The target is an RlpA-like protein containing a double-psi beta-barrel domain.

Target sequence: MNVLATSFADPADVAAFKRCKAKGKSDMACFKVGDNGIGKWGHNTAQEHTPMCALPRDVWKKAGKKGGDKVRVWRDNRSVVGILGDTMPLTANIKNGAGIDLNPAFAKALGFKPPFLTPVNWEWYTDVN

Starting minibinder sequence: MKEFTDEEAFDKFEDFLYQRYGYSLMRAKVYFKAFKKKYGPKAREIVQNGQEEIIIEFVKKVD

Predicted starting complex, target first:
Amino acid sequence: MNVLATSFADPADVAAFKRCKAKGKSDMACFKVGDNGIGKWGHNTAQEHTPMCALPRDVWKKAGKKGGDKVRVWRDNRSVVGILGDTMPLTANIKNGAGIDLNPAFAKALGFKPPFLTPVNWEWYTDVN
Amino acid sequence: MKEFTDEEAFDKFEDFLYQRYGYSLMRAKVYFKAFKKKYGPKAREIVQNGQEEIIIEFVKKVD
């Protein structure tokens, strides 16, 4: 599939959330200044080493996929396999036209520096041939 | 018209918060819990009927 890719799980937002929580404030209060980086299925999407993406709710539901399922993303001479770690809204509700969100590890492996909104190809990836 | 389940109401609420405010889905989950506490049984009806002004005022009050 060919879609626009953008970034998510900004480490700065996670750091701000953690600093706020260290002051003893509620999750609701700390979401005003940051984000905990935890995806729909409990993954830490801001983690340094694991490429993770988010896909629209209708896309992964229609495919029968869920958190942990493998996704291959490629452009030019780079191809990276990561996992589905979070959800995006229904495709029809996404205003910037993005079809996939890439975490810092995924973006780095593809050579993208946030912010970006750029075409990529992606597919569900299985180890079975 | 069928009544929404909690999951269907959360999905619509979450999409609205993302669309309007750019909130993460985990942030939307926390806001939905507080929204249900405030409106009780009417929370699903408000979301199902697209009463967005009520949701906007709720967010203004908690933000």

All structures here are computed, and their implications for binding are predictions that no experiment has tested.

Against the starting design, Y18N/R27V likely loses on binding. Originally, binder Y18 rests on target P89, while binder R27 lies against target F31 and hydrogen-bonds to its backbone. The variant has no reliable pose. Both replacements are shorter and may fall short of those partners, so the starting design remains the current lead.

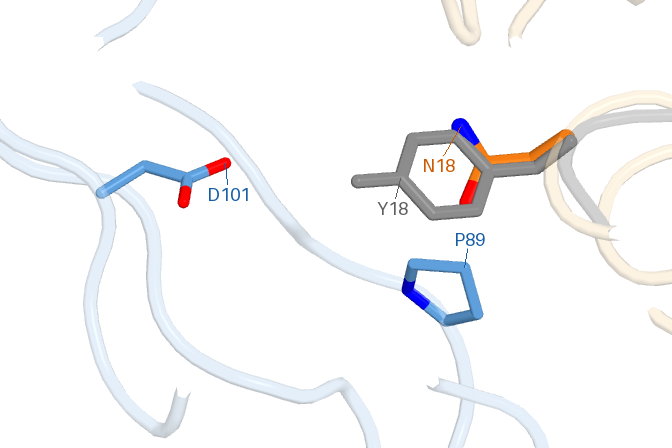
Y18N overlaid on the starting pose near target P89 and D101, with the old side chain gray, the new one orange and target residues blue. These views use one predicted model apiece and draw its polar contacts as dashes; the text follows the consensus of the predictions, so the two can differ.

Variant L25Y/M26N behaves as an improved binder in the prediction. Binder Y25 keeps the leucine's contact with target T87 and adds K40, whose long side chain can lie along an aromatic ring. Binder N26 gives up the methionine's contact with target F31 but stays against I38 and hydrogen-bonds to its backbone. Either change could explain the gain, and both enter the current lead.

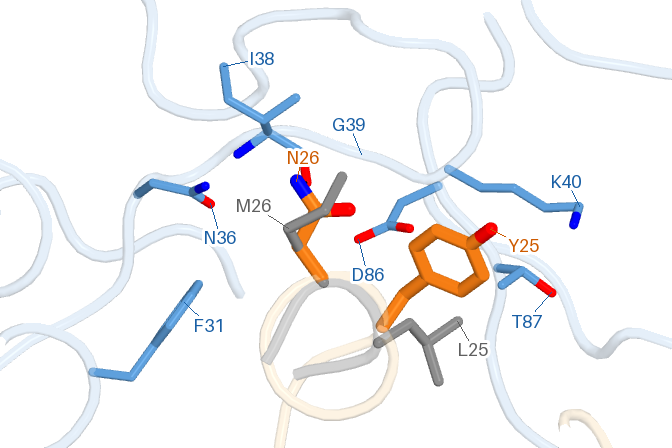
L25Y and M26N with target F31, I38, K40 and T87.

Under Y25E/A34G, predicted binding to the target is worse, and the pose is uncertain. Glutamate might seem a natural partner for target K40, but it lacks the ring that covers K40 and T87. Binder A34 only grazes target M28, though glycine there could loosen the second helix. Neither mutation is kept.

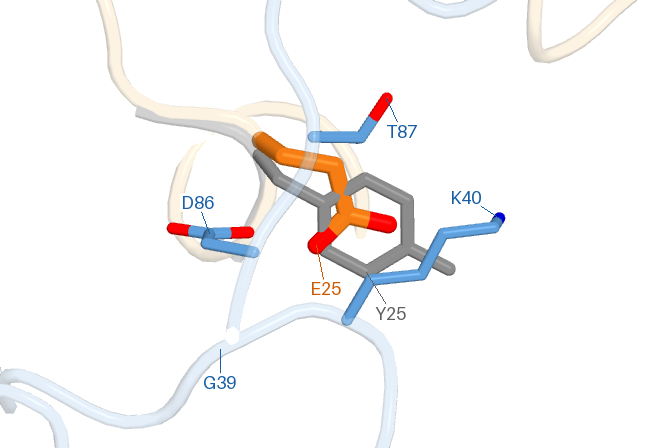
Y25E with target K40 and T87.

The predicted binding call for S24K/N26Q is no change. Binder S24 hydrogen-bonds to target D35, whereas lysine only brushes it. Binder Q26 still touches target I38 but moves its backbone hydrogen bond to G39, and binder V30 loses contact with target F31. These shifts appear tolerable, and the current lead stands.

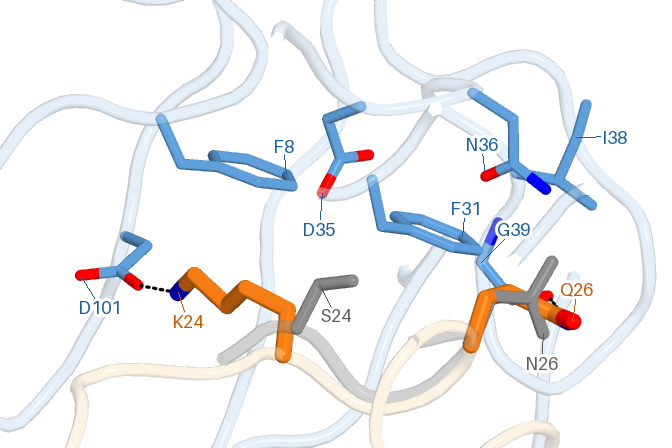
S24K and N26Q with target D35, I38 and G39.

Modeling places E14D/D63E level with the current lead, so it is not adopted. The shorter binder D14 loses the salt bridge to target R57, while binder Q19 gains contact with target K95. Binder E63 retains the backbone hydrogen bond to target K32, which needs no particular side chain. The salt bridge from position 14 seems dispensable here.

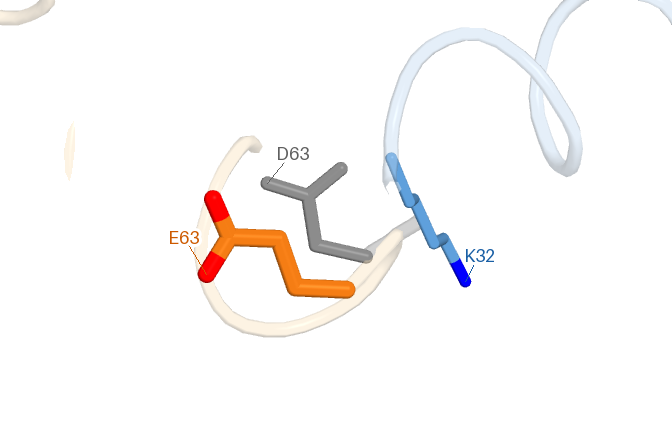
D63E with target K32.

If the binder takes on E7H/N26H, its engagement with the target will likely be preserved. Binder H7 barely reaches target K61, where glutamate makes a salt bridge. Binder H26 stays against target I38 and trades that backbone hydrogen bond for a bond and packing with N36; binder Q19 again picks up target K95. Position 26 appears to accept several polar side chains. The current lead is unchanged.

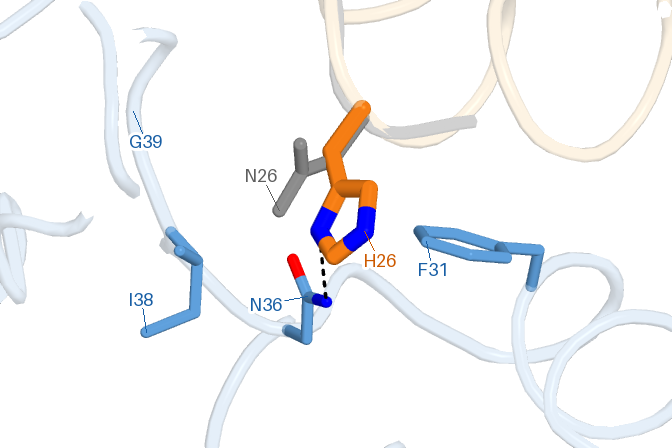
N26H with target N36 and I38.

Against the current lead, Y18L/V30I likely loses on binding by a wide margin and is discarded. No dependable pose emerges. Leucine removes the binder ring that rests on target P89, and isoleucine adds bulk where binder V30 already meets target M28 and F31. Lost packing, crowding or both could be responsible.

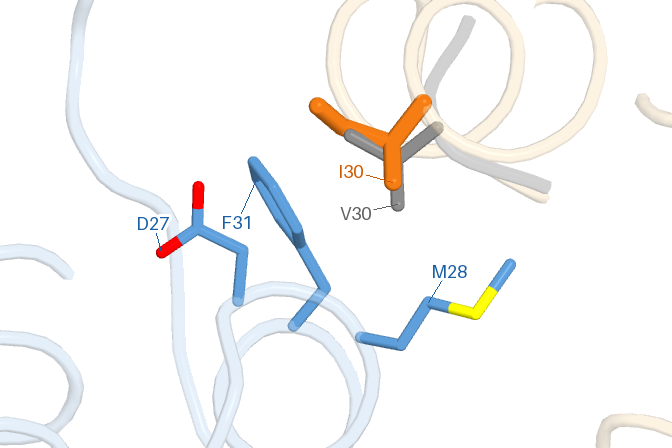
V30I with target M28 and F31.

Variant E7V/Y25L is predicted to be a compromised binder, with an unresolved pose, and is dropped. Valine cannot form binder E7's salt bridge to target K61, and leucine removes the ring lying on target K40 and T87. The earlier tie with H7 suggests that the bridge alone matters little, but valine is also less suited to a helix.

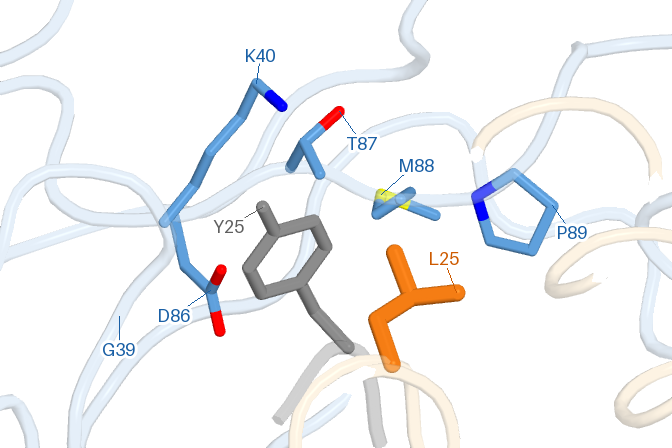
Y25L with target K40, T87 and P89.

Under E14D/R27W, modeled binding is worse, and the current lead stays. The pose is unreliable, but E14D, which gives up the bridge to target R57, has already appeared in a tie. Suspicion therefore falls on binder W27: a rigid, bulky ring may be unable to follow arginine along target F31 to its backbone.

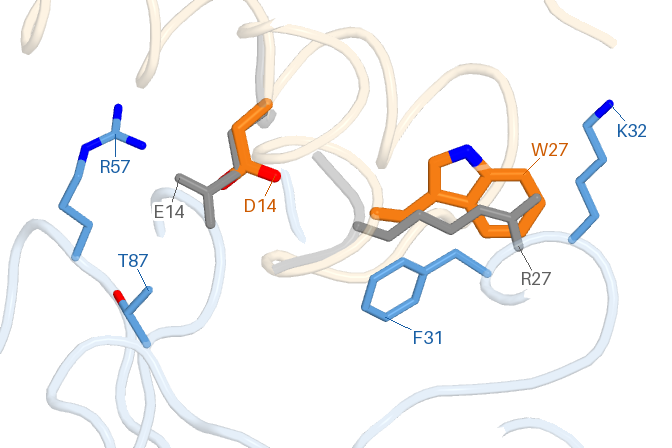
E14D and R27W with target F31, K32 and R57.

The computed binding call for E14W/Q19K is no change, leaving the current lead in place. Binder W14 exchanges the bridge to target R57 for packing on T87, M88 and P89. Binder K19 still touches target N93 and makes a backbone hydrogen bond with K95, but the bonds to N93 from binder positions 19 and 15 disappear. New packing may offset lost polar contacts.

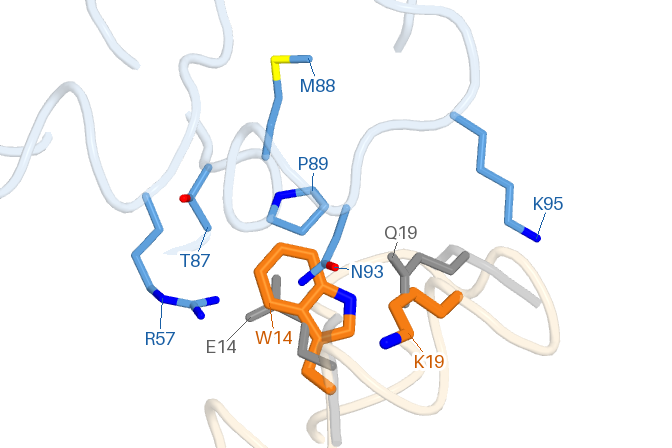
E14W and Q19K with target R57, M88, P89 and N93.

Prediction puts Y18L/R27D far below the current lead, without a trustworthy pose, and it is rejected. The binder again loses its ring on target P89. Aspartate at binder position 27 is short and cannot donate a hydrogen bond to a backbone carbonyl, so it is probably a poor substitute for arginine at target F31.

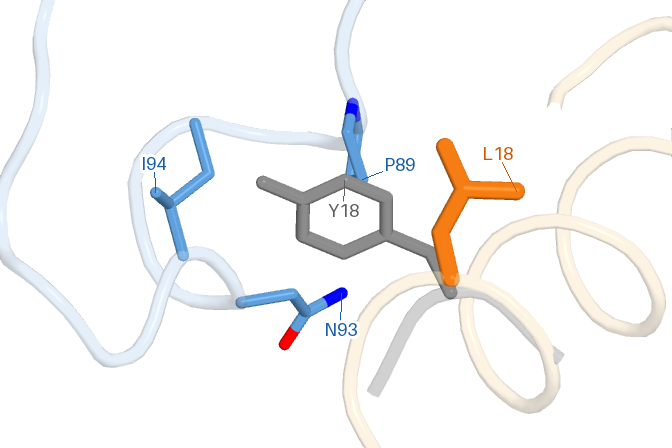
Y18L overlaid on the current lead's pose near target P89, N93 and I94.

If the binder takes on R27F/A34V, its engagement will likely be impaired, so neither mutation is retained. The placement is uncertain. Phenylalanine could in principle stack on target F31, but its side chain cannot replace binder R27's hydrogen bond. Valine also puts a branched side chain into the binder helix near target M28, which may add to the cost.

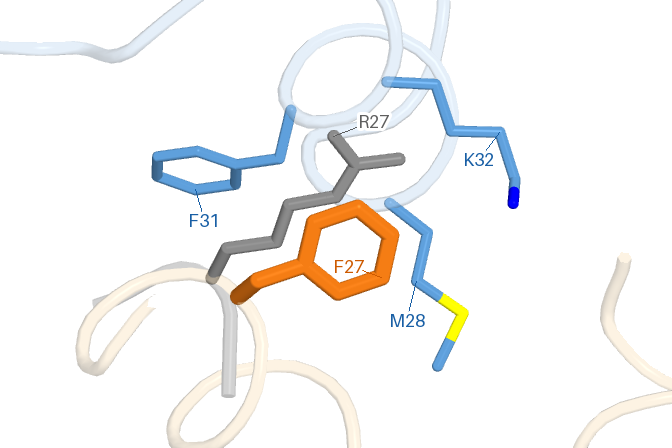
R27F with target M28, F31 and K32.

Against the current lead, D15N/Y25K likely loses heavily on binding and is set aside. Binder D15 bridges to target R57, touches P89 and hydrogen-bonds to N93; asparagine keeps its shape but removes the charge. Binder K25 replaces a ring with a positive charge beside target K40. With no convincing pose, both remain plausible causes.

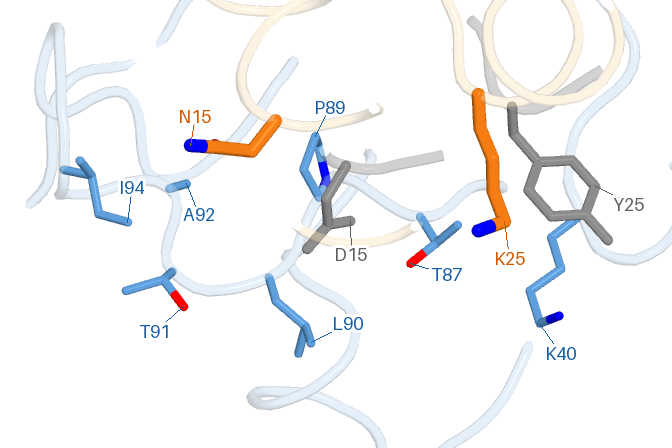
D15N and Y25K with target K40, T87 and P89.

Variant Q19S/Y25L models as a binder equivalent to the current lead and does not replace it. Binder S19 loses the glutamine's contacts with target N93 and only skims K95. Binder L25 leaves target K40 but packs on T87, M88 and P89. Binder D15 also loses its bond to target N93, and binder N26 its packing on I38. The contacts do not readily explain the tie, but tyrosine at 25 appears replaceable.

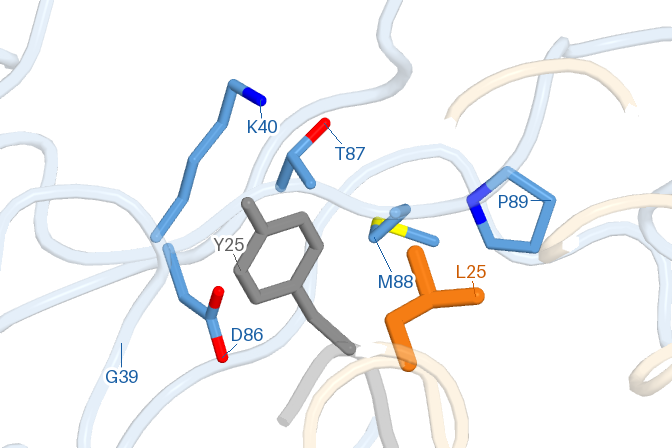
Y25L with target T87, M88 and P89.

Under R27K/V30A, predicted binding is far better, and the variant becomes the current lead. Binder K27 preserves the packing and backbone bond at target F31 and adds a bond to the backbone of G34. Binder A30 releases target M28 but still touches F31. Elsewhere, binder Y18 gains packing on target M88 and a hydrogen bond to D101, and binder Q19 bonds to the target K95 backbone. Binder E7's bridge to target K61 is lost, as is packing by binder Q19 and N26. The two smaller side chains may together let the binder seat more favorably.

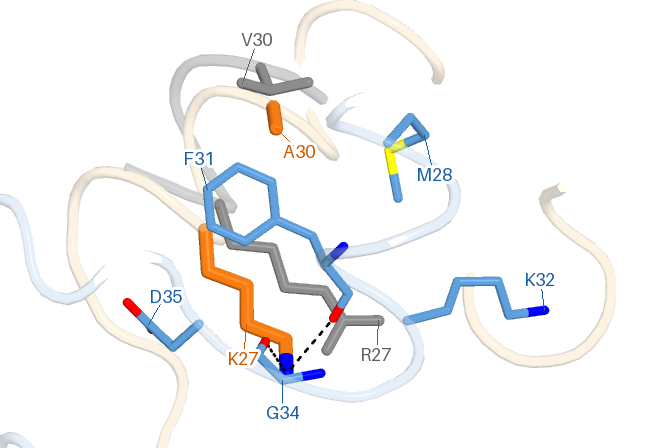
R27K and V30A with target M28, F31 and G34.

The predicted binding call for E14D/N26G is a large loss, and it is not carried forward. Binder D14 again leaves target R57, while glycine forfeits binder N26's bonds to the backbone of target I38 and G39. Binder Y18 loses target M88 and D101, and new contacts from binder D11 and Q19 apparently do not compensate. Given the earlier tie with E14D, glycine is the likelier cause, perhaps also by weakening the helix.

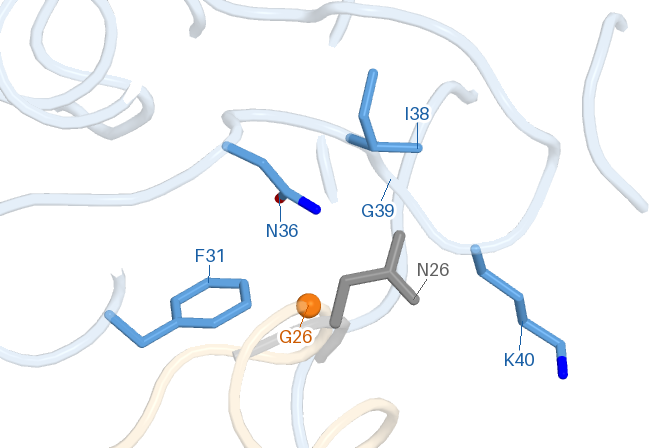
N26G with target N36, I38 and G39.

Modeling places Y18L/S24V far below the current lead, which is retained. The pose is again doubtful. Leucine lacks the ring that lies on target M88 and P89 and the hydroxyl that reaches D101, while valine cannot make binder S24's bond to target D35. Every variant containing Y18L has fared badly, although each carries a second mutation.

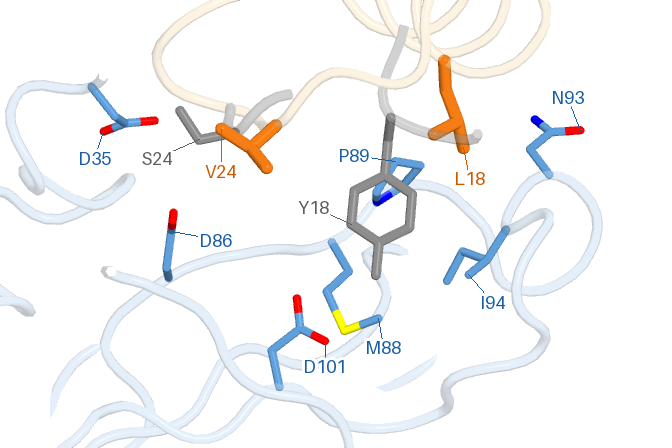
Y18L and S24V with target D35, M88, P89 and D101.

If the binder takes on E14F/I56K, its engagement will likely be enhanced. Binder F14 trades the bridge to target R57 for packing on T87, M88 and P89, and binder Y18 gains target I94. Binder position 56 has no steady target contact before or after. The new ring is the more direct explanation, but tryptophan covers the same patch in a variant that only ties, so K56 may contribute indirectly. Both join the current lead.

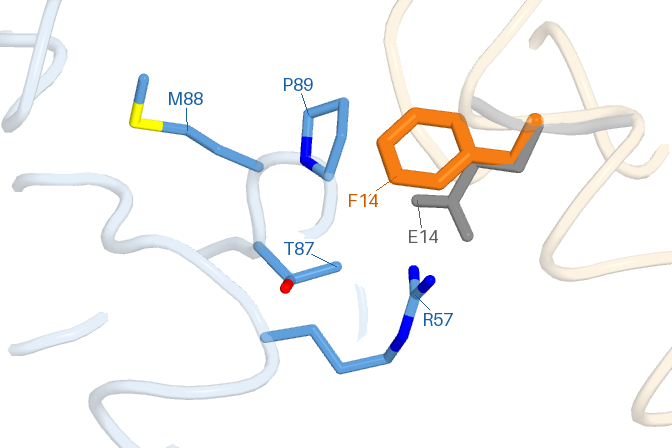
E14F with target R57, T87, M88 and P89.

Against the current lead, Y18F/A30V likely loses on binding and is not kept. Binder F18 holds target M88 and P89 but loses I94 and, lacking a hydroxyl, the bond to D101. Binder V30 regains target M28 alongside F31, though extra contact need not mean a better fit. The loss could reflect the missing hydroxyl, the restored bulk or both.

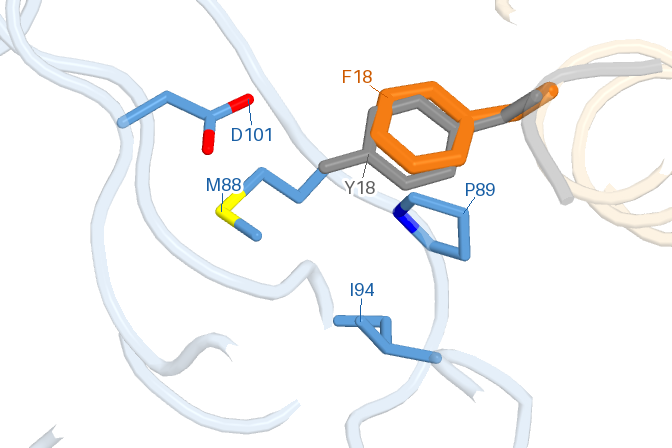
Y18F with target M88, P89, I94 and D101.

The best design overall carries E14F/L25Y/M26N/R27K/V30A/I56K. Its interface is modeled with confidence, and it is predicted to bind far better than the starting design.

Final sequence: MKEFTDEEAFDKFFDFLYQRYGYSYNKAKAYFKAFKKKYGPKAREIVQNGQEEIIKEFVKKVD

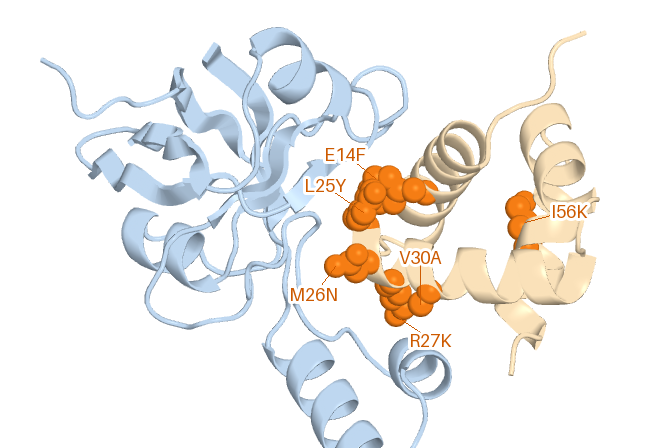
The final complex, with the target pale blue, the binder pale orange and side chains that differ from the start as orange spheres.

On the binder's first helix, the predictions favor aromatic side chains over target M88 and P89: phenylalanine at 14, and tyrosine at 18, whose hydroxyl reaches target D101. Acidic binder residues at 11 and 15 pair with target R57, while the salt bridges from positions 7 and 14 appear expendable.

On the second helix, they favor tyrosine or possibly leucine at 25 against target T87, a polar side chain at 26 beside target I38, lysine at 27 to reach the backbone of target F31 and G34, and a small residue at 30. Binder S24 bonds to target D35, and the unvaried binder Y31 and V62 cover target M28.

The predictions argue against replacing binder Y18, neutralizing D15, or placing a charge at 25, glycine at 26, a short or aromatic residue at 27, or more bulk at 30. Because every variant changes two positions, these preferences remain inferences from paired mutations.